The target is a UspA domain-containing protein from Actinomycetes.

Target sequence: MSVAVAVTDSPEGRTALDSAAAEARALDTGLLLINLTLHDLTDDEIPRDLEVTLINRSGRGDRDPVAAVIDELHDHAEVGRLVLGVRSRSRVGKVLLGSVAQRLILRSPVPVLTVRVNRSGA

Starting nanobody, numbered sequentially along the chain: EVQLVESGGGVVQPGGSLRLSCAASGFTISNFYMYWYRQAAGIERELIATIALLGSTDYVDSVKGRFTISRDNSENTMYLQMNSLRAEDTGLYYCARRHLGNPKTVYWGQGTLVTVSS

In silico complex, binder last:
Amino acid sequence: MSVAVAVTDSPEGRTALDSAAAEARALDTGLLLINLTLHDLTDDEIPRDLEVTLINRSGRGDRDPVAAVIDELHDHAEVGRLVLGVRSRSRVGKVLLGSVAQRLILRSPVPVLTVRVNRSGA
Amino acid sequence: EVQLVESGGGVVQPGGSLRLSCAASGFTISNFYMYWYRQAAGIERELIATIALLGSTDYVDSVKGRFTISRDNSENTMYLQMNSLRAEDTGLYYCARRHLGNPKTVYWGQGTLVTVSS
């Protein structure tokens, strides 16, 4: 069983990546890293001690980010869970799910682990 | 399904050159670390070259400066350019990808034979 992570261009995306990497290490397995940002990742952002499969968005122009993640989960049957980050809403302290996170939780073919970013200075 | 097919092996004189190809199907080659291994008679397979996700390369000392790993993402193919070949380079050459769920498990091609002899 392997671990997937969907990384957004946000602090919660980095937290999700760190948490997914830690889980992959504990399970002695690879990491499916699905980059949903508009930027190429750097070597510093990719865990160097894991076997990583990296999926970038480039070359997939019409596909929305949720569809991209779901397609990759179907293409990699060895993946047993999806990790995503969520952010506490500063005004009321509740977790606010963005459209992508909500849709992934509802549509994922595997269990979804959400990780919260702790607010700092909010 | 994951398949790897090596080609380009043959008989070459010392000092000669060969280019090996690894055609991949069932996955996108640029999404994975990719590896070249070789196996001489009576010896375990030896990792000789790696191409990383972002295109950086690494080599064992015995081939550094003589061999170059590269890939063509439009053809979903990895290459090994071998120059200044020596008798000790003789062996079966394999391209490889590791299994995502269990990275100790390796997908191998069938190998292509390189023979360096006068």

All structures here are computed, and every effect on binding comes from a calculated interface score rather than a measurement.

The first mutant, G101L in CDR3, is predicted to be strongly deleterious relative to the starting design, which serves as the initial template. G101 makes a backbone hydrogen bond to target T29. With leucine, the nanobody cannot be placed reliably on the target, possibly because so large a side chain does not fit.

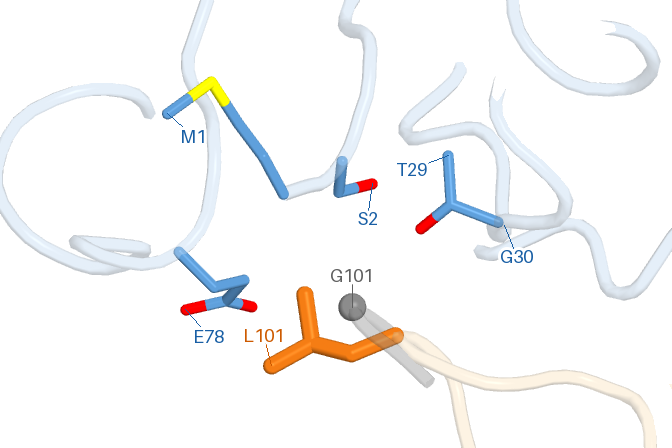
G101L, with the old side chain in gray, the new one in orange, and target residues including S2, T29 and E78 in blue. Only one of the repeated predictions is pictured each time, with dashes for its possible hydrogen bonds; the text follows the consensus of the predictions, so the two can differ.

With L100I, also in CDR3, predicted affinity falls sharply. L100 lies against target S2, G30, L31, L32, H76 and E78, and its backbone hydrogen-bonds to that of G30. The mutant yields no dependable complex. Isoleucine is similarly hydrophobic but branches closer to the backbone, so shape probably matters here.

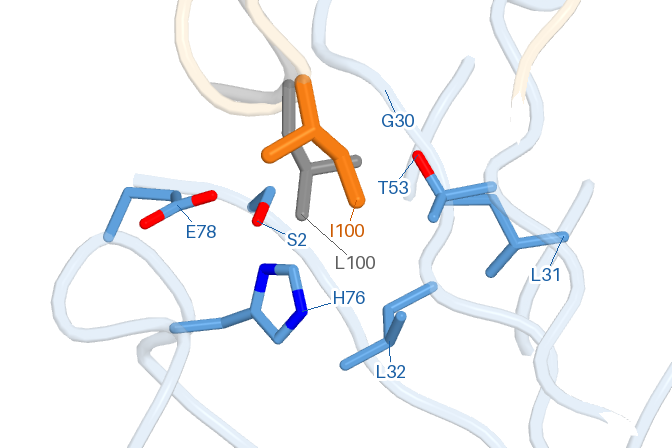
L100I among target S2, G30, L31 and L32.

The CDR3 substitution H99L is far inferior by the score. H99 has no consistent contact with the target and the mutant's placement is uncertain, so the contacts do not explain the loss.

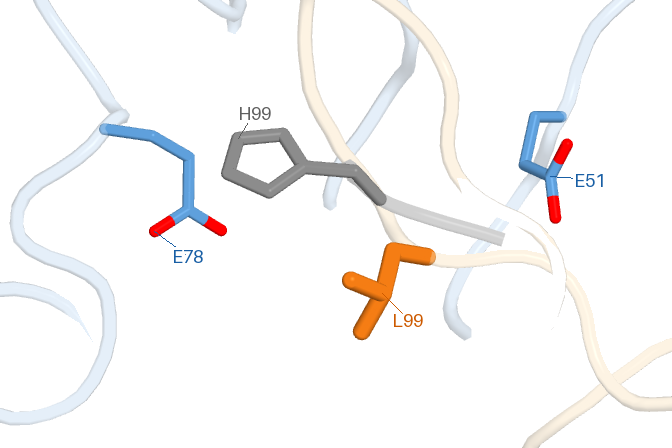
H99L with target E51 and E78.

In CDR1, N31W causes a large drop in predicted affinity. N31 forms a backbone-to-backbone hydrogen bond with target L54 and touches both that residue and I55. No reliable binding geometry emerges for tryptophan, whose bulk may be hard to accommodate beside this target strand.

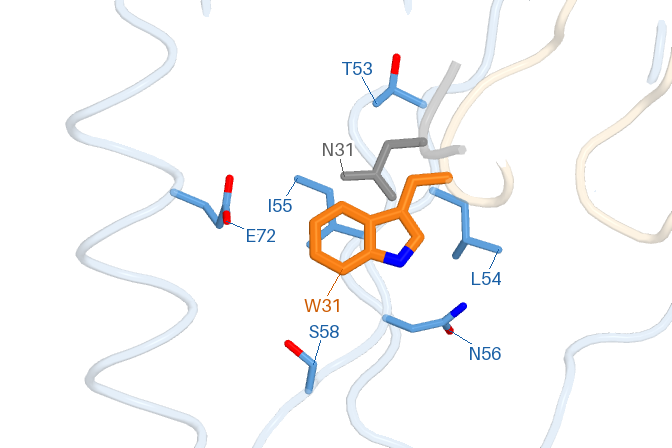
N31W beside target T53, L54 and I55.

N31Y is predicted to be strongly deleterious as well. The pairing with target L54 again gives way to an uncertain complex, suggesting that large aromatic rings are poor replacements for this compact amide.

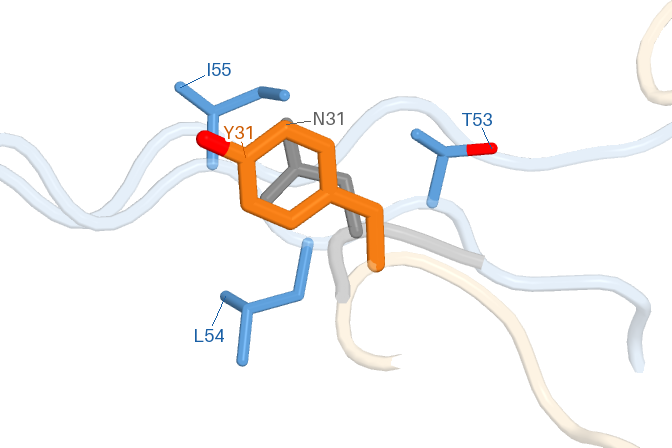
N31Y beside target T53, L54 and I55.

F32H, in CDR1, raises predicted affinity and becomes the template. Phenylalanine only rests against target T53, whereas histidine keeps that contact and adds a hydrogen bond. A polar ring plausibly suits the threonine hydroxyl better. Binder L100 also trades its contact with target H76 for one with T53.

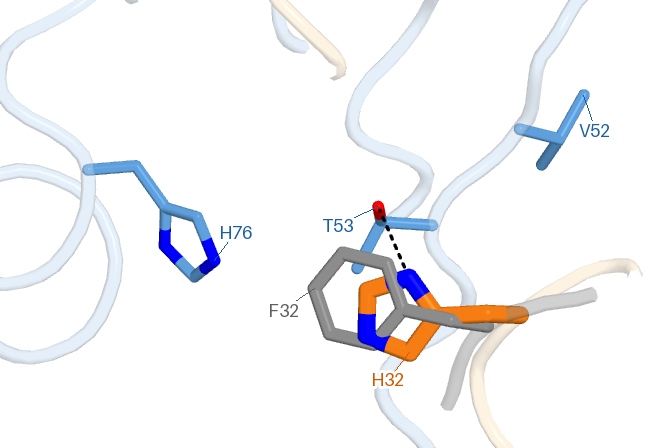
F32H with target V52, T53 and H76.

On this template, G101A is predicted to be beneficial and is carried forward. Alanine retains the backbone hydrogen bond to target T29, adds one to S2 and touches E78. Given the leucine result, the site appears to have room for a methyl group but not for a much larger side chain. The gain comes despite the loss of a salt bridge between binder K104 and target D28.

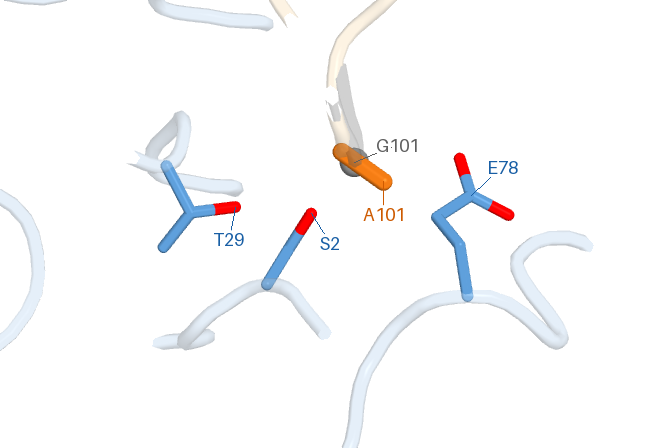
G101A with target S2, T29 and E78.

S56R, in CDR2, is predicted to be neutral, so the template keeps serine. A hydrogen bond to target R48 is replaced by a salt bridge with target D43, but the new positive charge also sits near R48. Attraction and repulsion may roughly cancel.

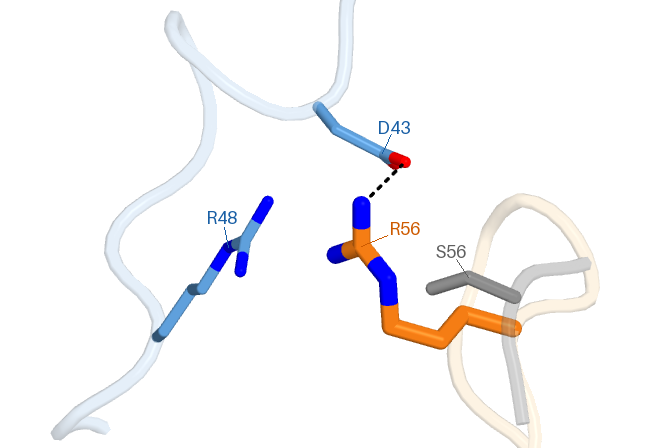
S56R with target D43 and R48.

Predicted affinity falls with L54N in the binder's CDR2. Leucine fits against target T42, D43 and I46, while asparagine offers only a hydrogen bond to D43. That bond apparently does not repay the packing lost with the shorter, polar side chain.

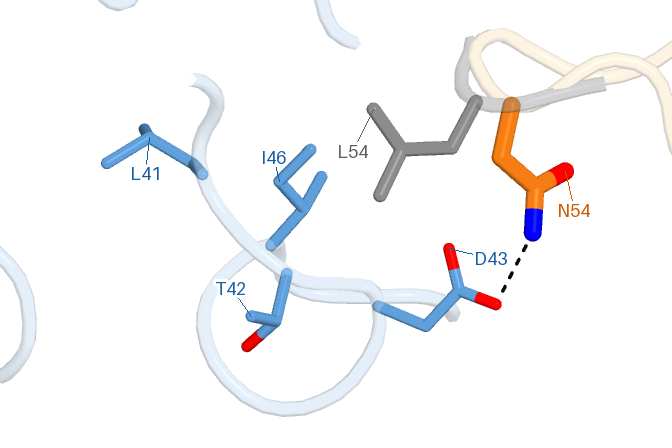
Binder L54N with target L41, T42, D43 and I46.

N31W, now made alongside the retained F32H+G101A, is again far inferior by the score. This time the complex can be modelled: tryptophan preserves the backbone bond and packing with target L54 and also reaches I55. These contacts do not account for the drop, and they show that touching more of the target need not improve a design.

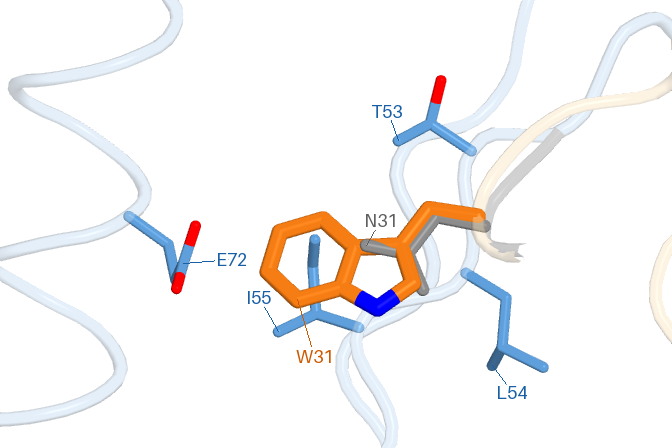
N31W with target T53, L54, I55 and E72.

The CDR1 mutant Y33F is predicted to be deleterious. Y33 hydrogen-bonds to the backbone of target P47 and leans on V52. Phenylalanine contacts target E51 and V52 but lacks the hydroxyl, so the missing hydrogen bond is the likely cost.

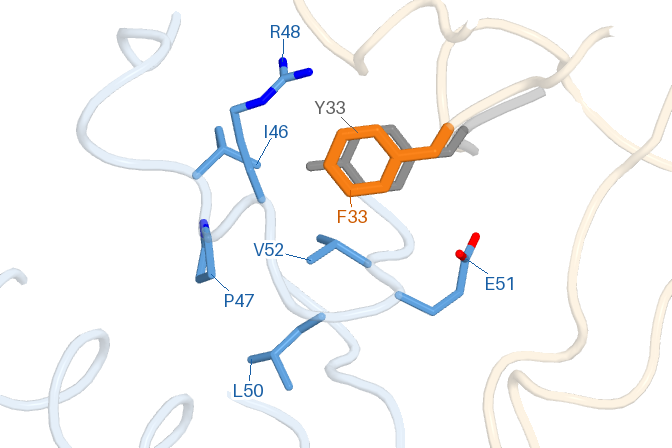
Y33F with target P47, E51 and V52.

N31D lowers predicted affinity steeply. Aspartate is nearly the size of asparagine and keeps the same backbone bond and packing with target L54, leaving the loss unexplained by contacts. A negative charge may be unwelcome here, and bulk alone cannot explain all the results at position 31.

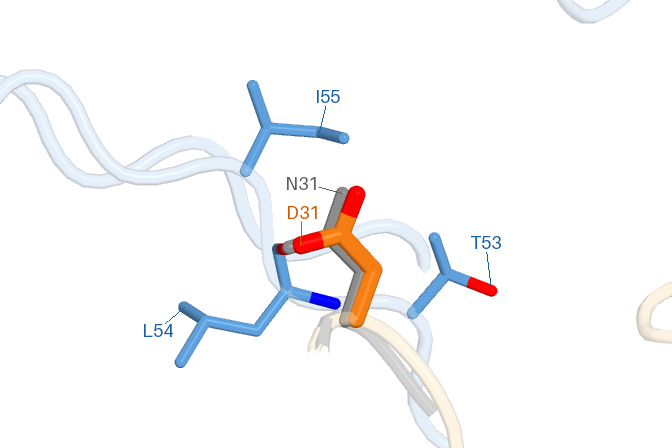
N31D beside target T53, L54 and I55.

H32S is predicted to be highly deleterious. Histidine both hydrogen-bonds to target T53 and packs against it, whereas serine only grazes E51, V52 and T53. Together with the phenylalanine comparison, this suggests that the position needs reach as well as polarity.

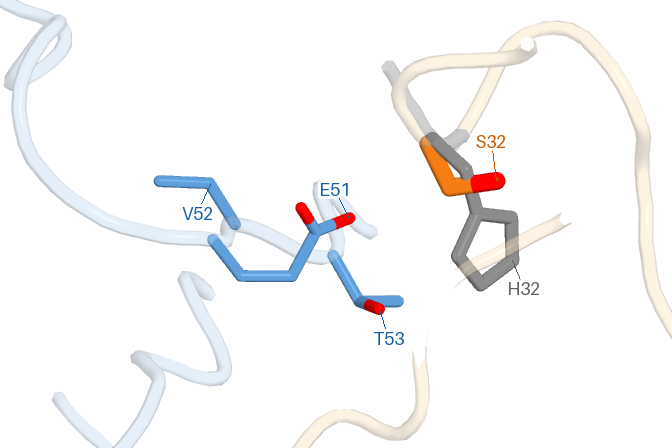
H32S with target E51, V52 and T53.

Y35R, in CDR1, is superior by the score and joins F32H+G101A in the template. A hydrogen bond to target E51 becomes a salt bridge, probably a better match for the carboxylate. CDR2 contacts change too: binder L53 and L54 gain backbone hydrogen bonds to target D43, and binder L54 exchanges target I46 for target L54. Some of the benefit may come from this rearrangement.

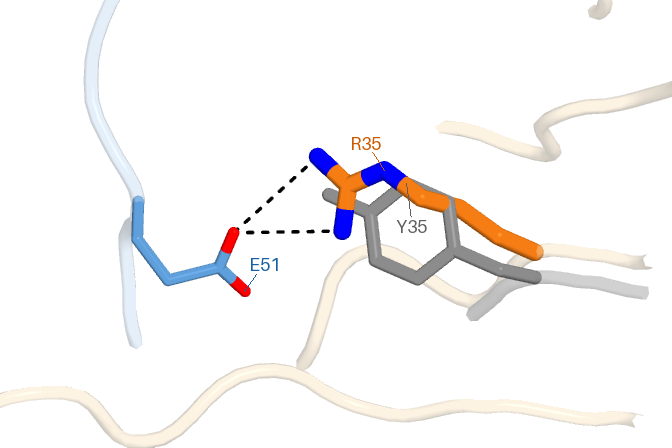
Y35R with target E51.

With R98N in CDR3, predicted affinity falls. R98 lies against target E51, and asparagine keeps that contact while adding a hydrogen bond. However, binder L53 and L54 lose their backbone bonds to target D43, and binder L54 shifts from target L54 back to I46. These more distant losses may outweigh the local gain.

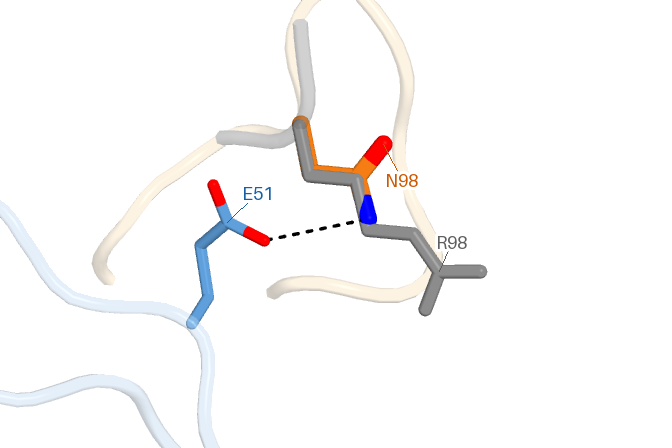
R98N with target E51.

Binder L54Y is predicted to be neutral and is not retained. Leucine contacts target L41, T42, D43 and L54, with a backbone bond to D43. Tyrosine keeps all of these, extends to D40 and I46, and hydrogen-bonds to N56 and the L41 backbone. The contacts leave it unclear why this wider footprint brings no benefit.

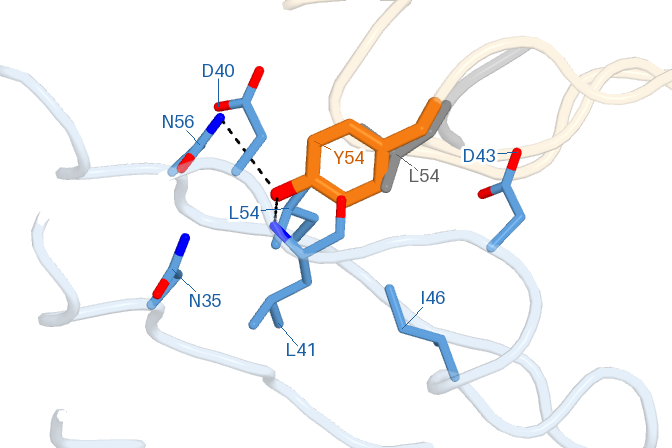
Binder L54Y among target D40, L41, D43, I46, L54 and N56.

L54Q at the same binder position leaves predicted affinity about level, and the template is unchanged. Glutamine gives up target L41 and L54 but still packs against T42 and D43 and keeps the backbone bond to D43. Leucine, tyrosine and glutamine share this packing, which may be what counts. Asparagine lacks it, although that mutant comes from an earlier template.

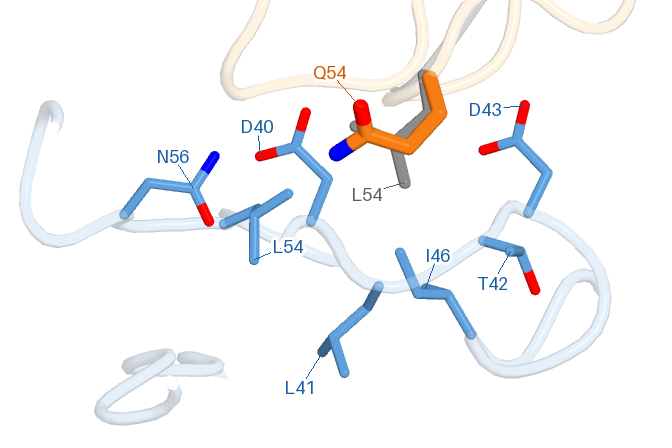
Binder L54Q among target L41, T42, D43 and L54.

The best design overall is F32H+Y35R+G101A. It is far superior to the start by the score, and its interface is modelled with confidence.

Final sequence: EVQLVESGGGVVQPGGSLRLSCAASGFTISNHYMRWYRQAAGIERELIATIALLGSTDYVDSVKGRFTISRDNSENTMYLQMNSLRAEDTGLYYCARRHLANPKTVYWGQGTLVTVSS

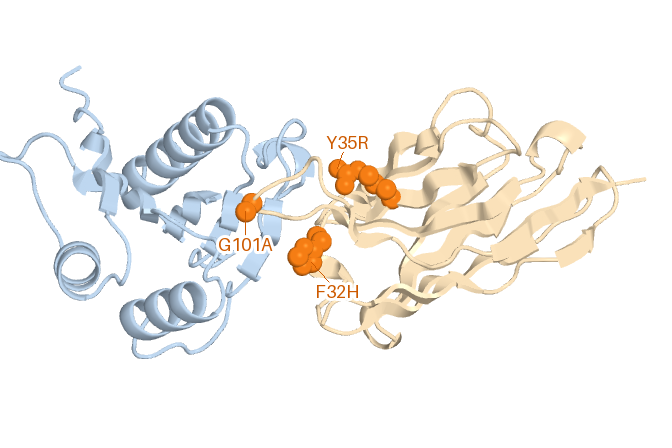
The final complex, with the target in pale blue, the binder in pale orange and the side chains of F32H+Y35R+G101A as orange spheres.

Against this target, the predictions favor a CDR1 that matches the polar groups in and around the strand from V52 to I55. That means asparagine at binder position 31 beside target L54, a hydrogen-bonding ring at 32 for target T53, a tyrosine hydroxyl at 33 for the target P47 backbone, and a positive charge at 35 for target E51. In CDR3 they favor R98 against target E51, histidine at 99, leucine at 100 against target S2, G30 and L31, and a small alanine at 101 near target T29 and E78. CDR2 supplies backbone hydrogen bonds to target D43, and its position 54 accepts varied side chains that maintain packing with target T42 and D43.

The predictions disfavor large aromatics or aspartate at binder position 31, isoleucine at 100, leucine at 99 or 101, removal of the hydroxyl at 33, and the short polar replacements tried at 32, 54 and 98. Arginine at 56, close to both target D43 and R48, offers no expected gain.